Q: What is the target?

A: It is the transcription elongation factor GreA from Paenibacillus, possibly just one domain of it. The site is a helical surface mixing charged and hydrophobic side chains.

Q: The target sequence is: MNNFDMRDRILQQLVRLEESKTDFLDHFPLPAGYEERRSVAILMERYVHRLEKLLFFLTHDSGFRLNFVIIDSTVTIMNTQLNTLESYKICFPDNSEVDAGHISFLSPIGRQLLLAPIYTNVNLTVPDGECEYVVNQITFS

The starting nanobody, numbered sequentially rather than by an antibody scheme, is: QVQLQESGGGLVQAGGSLRLSCAASGSISRFLFLTWYRQAPGKQREWVATMLRRGDEYYASSVEGRFTLSRDNAKNTVYLQMNSLKPEDTAVYYCNLLGIRGDYWGQGTQVTVSS

The two are predicted to dock like this:
């Protein structure tokens, strides 16, 4: 994918995140979902800010390569204890398909992976507790 | 629709300073990028500097340390302070505001730096 196509897709994400912000937050309805809703609102603000920087670098740096997890990227992580690989495509909720490894950025795993830099450690909270992973690969197609 | 008007250009001796203004007809606080470009005769338009909505600033290497972006959201105005001007800075300077649904351009203001 060339940088012009990636810029267009990032701009489309920015449009959707701004216009559908309430719809995304309503996945965590008040009053019971207050804490998760607030956490997601903070994450979305951080994500939008980081996408604006990404858009700038895609525009002005021809050698730039994506190096952190974004929506519609595929991330491959390695469990550091088991030395096993897992892959997820982080997506908008309407594109989720768990059996295919397509998880919403609003899911517990998706929220923890979003914005994770390549080659860094991530402690993921899974049903069996916390596991340490390394982000091995990020692809966007 | 937002309309942009640049001002503050003119003739200045090398080593001098100018401050360019870009006045918008509406709010500038929602735009993703506030950018200055320049175009010298016979050359392609060149990126000069960008301020992101949250205040991050980026400058072309040819102007870094000499040019400074700023804005006044209450006046809907973007500024470019240009110090230590060189003949190579001679160009028409354009203001550009990028929003999520498109961008807006001014008509440009001429800067001429004499040796």
């Amino acid at each position: 994918m060339n940088n012009f196509d990636m810029r267009d897709r990032i701009l489309q994400q920015l449009v959707r995140l701004e216009e559908s912000k309430t719809d995304f937050l309503d996945h965590f309805p008040l009053p019971a979902g207050y804490e998760e809703r607030r956490s997601v609102a903070i994450l979305m603000e951080r994500y939008v800010h980081r996408l604006e920087k990404l858009l700038f670098f895609l525009t002005h740096d021809s050698g730039f390569r994506l190096n952190f997890v974004i929506i519609d990227s595929t991330v491959t992580i390695m469990n550091t204890q088991l030395n096993t690989l897992e892959s997820y495509k982080i997506c908008f909720p309407d594109n989720s398909e768990v059996d295919a490894g397509h998880i919403s950025f609003l899911s517990p795993i998706g929220r923890q992976l979003l914005l994770a830099p390549i080659y860094t450690n991530v402690n993921l909270t899974v049903p069996d507790g916390e596991c340490e992973y390394v982000v091995n690969q990020i692809t966007f197609s | 629709q937002v309309q942009l008007q640049e001002s503050g250009g003119g003739l200045v001796q090398a080593g001098g300073s100018l401050r360019l203004s870009c006045a918008a007809s509406g709010s500038i606080s929602r735009f993703l990028f506030l950018t200055w470009y320049r175009q010298a005769p016979g050359k392609q338009r060149e990126w000069v500097a960008t301020m992101l909505r949250r205040g991050d600033e980026y400058y072309a290497s040819s102007v870094e340390g000499r040019f400074t972006l700023s804005r006044d959201n209450a006046k809907n105005t973007v500024y470019l302070q240009m110090n230590s001007l060189k003949p190579e800075d001679t160009a028409v300077y354009y203001c550009n505001l990028l929003g999520i649904r498109g961008d807006y351009w001014g008509q440009g203001t001429q800067v001429t730096v004499s040796s």

What are the outcomes based on?

A: All structures and effects here are computed predictions for the interface, not measurements. Each trial modifies the incumbent, the best design so far.

Q: What does T50D/R53K/L98I/R101Q do?

A: It comes out far behind in the prediction. Binder Arg53 had salt bridges to target Glu18 and Glu52, and binder Arg101 to target Glu19; their replacements keep none. The nanobody sits differently, with its Asp50 leaving target Phe56 for Tyr34 and Arg38.

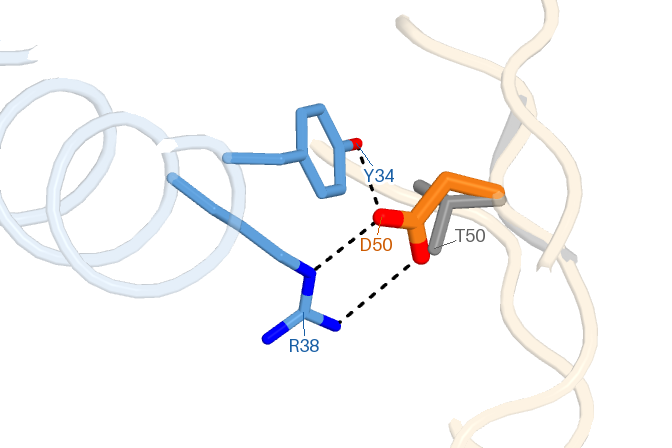
T50D near target Tyr34 and Arg38, with the old binder laid onto the new pose (old side chain gray, new orange, target blue). Here and below, any dashes link polar atoms that lie close in one sampled model; the text counts only contacts that most of the models share.

Q: And F33Y/R54G/G99A/I100L?

A: The predicted effect is negative. Binder Tyr33 adds hydrogen bonds to the target backbone, and Leu100 reaches target Leu14. But Gly54 gives up arginine's salt bridge to target Glu45, and binder Arg53 loses target Glu18, which may outweigh the gains.

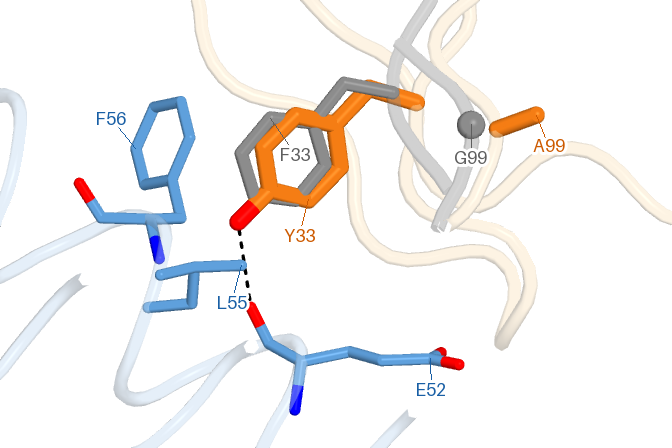
F33Y and G99A, with target Glu52, Leu55 and Phe56.

Q: How about F33Y/L52T/R53G?

A: This falls far behind in the prediction, with no reliable binding arrangement. In CDR2, Leu52 lay against target Glu52, Lys53 and Phe56, beside the binder's salt-bridging Arg53. Shrinking both plausibly removes too much support.

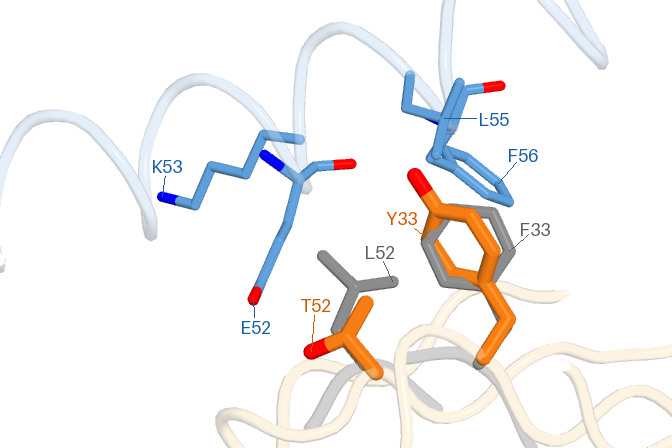
F33Y and L52T laid onto the earlier pose, with target Glu52, Lys53, Leu55 and Phe56.

Q: What happens with Y58F/R101G?

A: The pair comes out behind in the prediction. Binder Phe58 keeps tyrosine's packing against target Phe56 and Phe57, so the likelier cost is Gly101 in CDR3, which cannot pair with target Glu19.

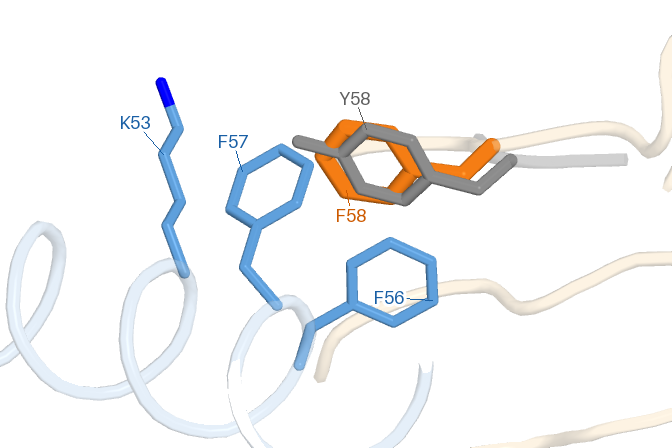
Y58F, with target Lys53, Phe56 and Phe57.

Q: And T50I/L52F/R54H/I100R?

A: The predicted effect is strongly negative, and the nanobody cannot be placed with confidence. Binder positions 50 and 52 gain bulk next to target Phe56, while a charge replaces the isoleucine against target Val15. Either could hurt, but neither is tested alone.

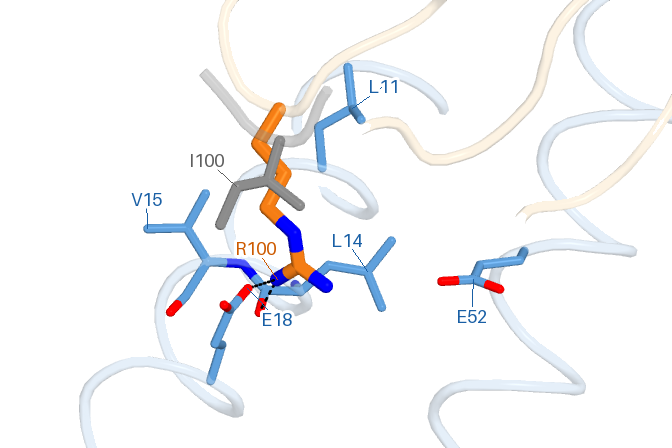
I100R, with target Leu11, Leu14, Val15, Glu18 and Glu52.

Q: What about F33L/Y58S/R101F?

A: It lands far behind in the prediction, without a trustworthy pose. The binder loses two aromatic rings that touched target Phe56, along with the charge that paired with target Glu19.

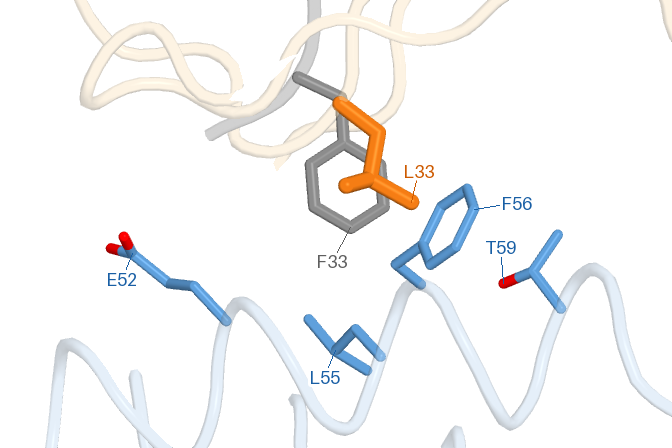
F33L, with target Glu52, Leu55, Phe56 and Thr59.

Q: How does L32I/D56E fare?

A: It comes out ahead in the prediction and becomes the incumbent. Binder Ile32 still touches target Glu52, and Glu56 keeps the hydrogen bond to target His49. Salt bridges to target Lys53 and Glu18 drop out of this model, so the contacts do not explain the gain.

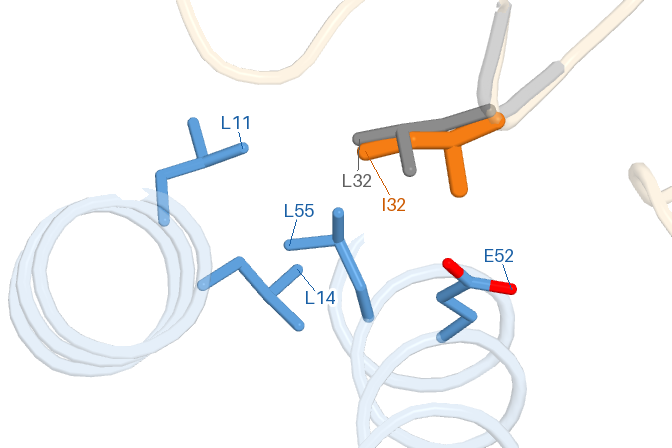
L32I, with target Leu11, Leu14, Glu52 and Leu55.

Q: What does R30Y/F33S/R54N do?

A: The predicted effect is positive, and all three replacements carry forward. In CDR1, Arg30 had no lasting contact, whereas Tyr30 lies against target Glu18 and hydrogen bonds to Glu52. Binder Ser33 and Asn54 let go of the target, but Ile32 now reaches target Leu14 and Leu55. The smaller serine may let the loop settle differently.

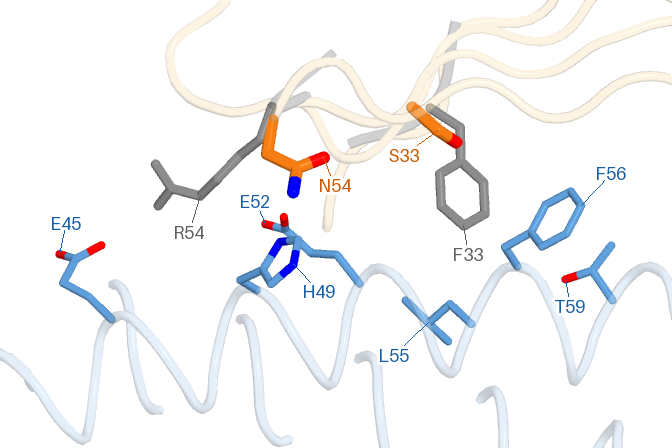
F33S and R54N, with target Glu45, His49, Glu52, Leu55, Phe56 and Thr59.

Q: And T50L/Y58I/R101N?

A: That comes out far behind in the prediction. Binder Leu50 still meets target Phe56, but Ile58 trades the target's Phe56 and Phe57 for Lys53, and Asn101 loses target Val15 and Glu19. New hydrogen bonds to target His49 and His60 apparently do not compensate.

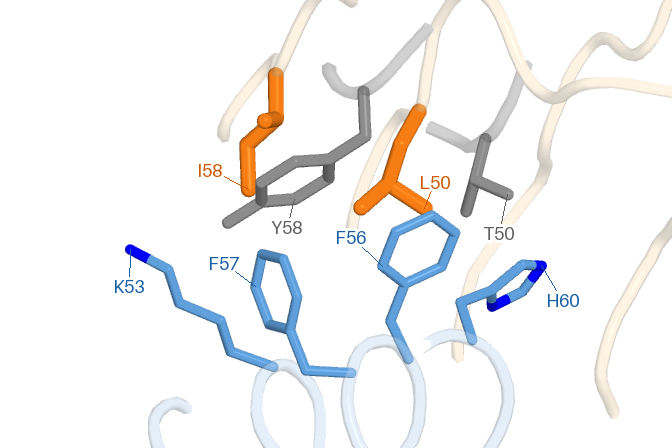
Y58I and T50L, with target Lys53, Phe56, Phe57 and His60.

Q: What about L52V/Y58K?

A: The predicted effect is negative and large, leaving the pose uncertain. Valine shortens the binder side chain resting on target Lys53. Lysine replaces a ring suited to the target's phenylalanines and may also be repelled by that Lys53.

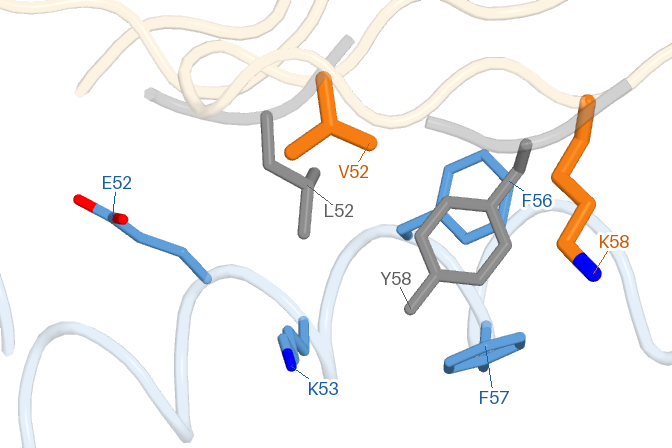
Y58K and L52V, with target Glu52, Lys53, Phe56 and Phe57.

Q: How about G99L/I100L?

A: It comes out about level in the prediction, so the incumbent stays. Binder Leu99 finds no stable contact. Leu100 adds target Leu14 while binder Ile32 loses it, which may amount to an even trade.

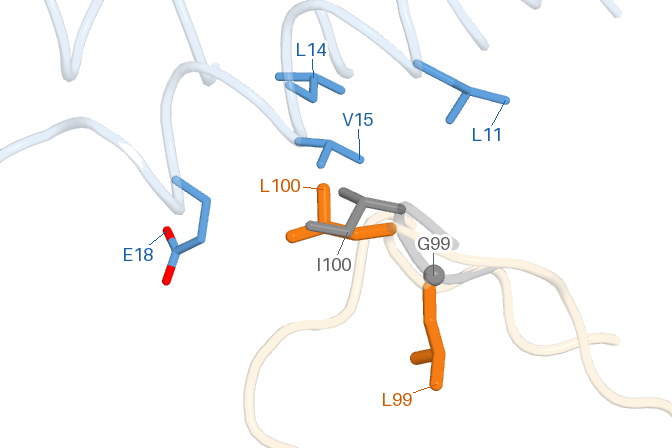
I100L and G99L, with target Leu11, Leu14, Val15 and Glu18.

Q: And I32L/T50S/E56G/G99M?

A: The predicted effect is heavily negative, with no dependable pose. In the incumbent, binder Glu56 forms a salt bridge with target Lys53, which glycine cannot do. Binder Ile32 and Thr50 also packed against the target, so the cause remains open.

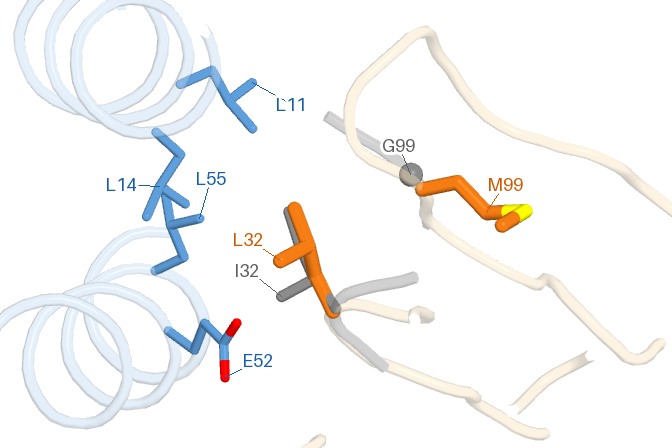
I32L and G99M laid onto the earlier pose, with target Leu11, Leu14, Glu52 and Leu55.

Q: What happens with F31V/Y58F/I100L/D103E?

A: This set comes out ahead in the prediction and is the new incumbent. Binder Glu103, longer than aspartate, gains a salt bridge to target Arg7. Phe58 rests on target Lys53 and Phe56, Leu100 again takes over target Leu14, and binder position 31 stays out of contact. The new bridge is a plausible contributor, though no trial isolates it.

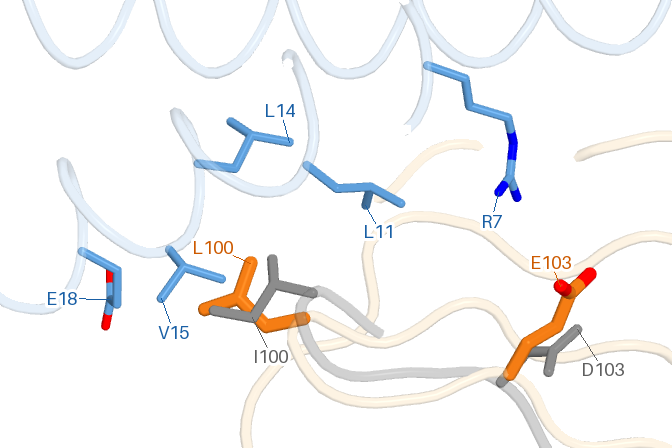
I100L and D103E, with target Arg7, Leu11, Leu14, Val15 and Glu18.

Q: And I32L/L100N?

A: It drops far behind in the prediction. Binder Asn100 keeps only target Val15, losing Leu14 and Glu18; a short polar group probably suits this greasy patch poorly. Binder Leu32 swaps target Leu55 for Leu14, and the bridge to target Arg7 disappears.

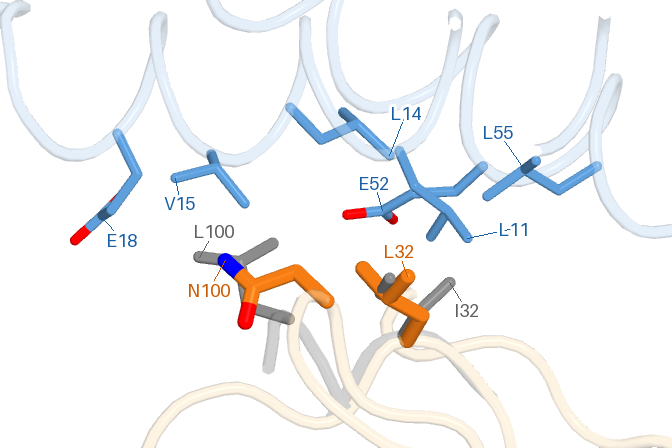
I32L and L100N, with target Leu11, Leu14, Val15, Glu18, Glu52 and Leu55.

Q: What does E56Q/L100K do?

A: The predicted effect is negative. Neutral binder Gln56 still touches target Lys53 but loses the salt bridge. Lys100 gains one with target Glu19, yet abandons the packing on target Leu14, Val15 and Glu18, seemingly a poor exchange.

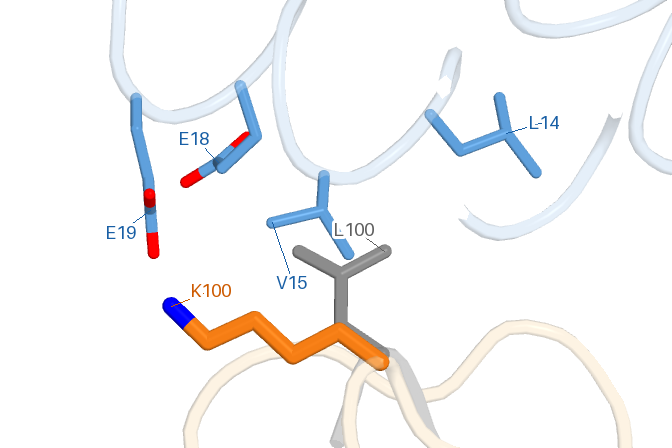
L100K, with target Leu14, Val15, Glu18 and Glu19.

Q: Which design is best overall?

A: The one carrying R30Y/F31V/L32I/F33S/R54N/D56E/Y58F/I100L/D103E comes out far ahead of the start in the prediction, with a confidently modelled interface.

Its sequence is: QVQLQESGGGLVQAGGSLRLSCAASGSISYVISLTWYRQAPGKQREWVATMLRNGEEFYASSVEGRFTLSRDNAKNTVYLQMNSLKPEDTAVYYCNLLGLRGEYWGQGTQVTVSS

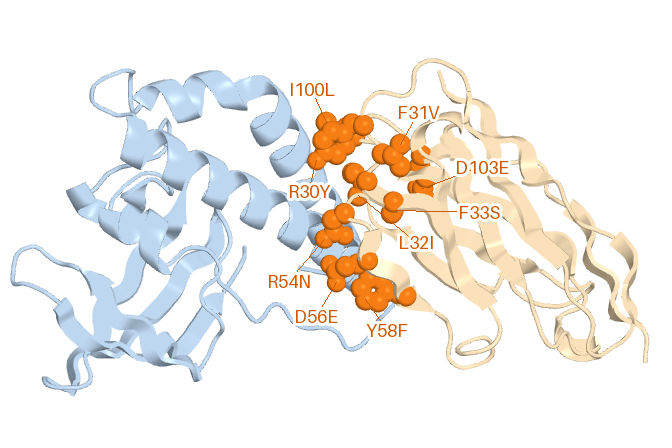
The whole final complex, with the target pale blue, the binder pale orange and side chains that differ from the start as orange spheres.

Q: What does this target want from a binder?

A: The predictions favor covering two hydrophobic patches. Target Phe56 takes binder Trp47, Thr50 and an aromatic ring at 58, while target Leu14 and Val15 take leucine or isoleucine at 100, with only leucine reaching both. In CDR1, Tyr30 meets target Glu18 and Glu52, and Ile32 covers target Leu55.

Around these, they favor complementary charges: binder Arg53 and Arg101 for target Glu52 and Glu19, and binder Glu56 and Glu103 for target Lys53 and Arg7.

They disfavor a polar or charged residue at binder position 100, losing the ring at 58, and replacing Thr50, Leu52, Arg53 or Arg101. Every such trial comes out behind, though each also carries other replacements, so the individual costs are inferred.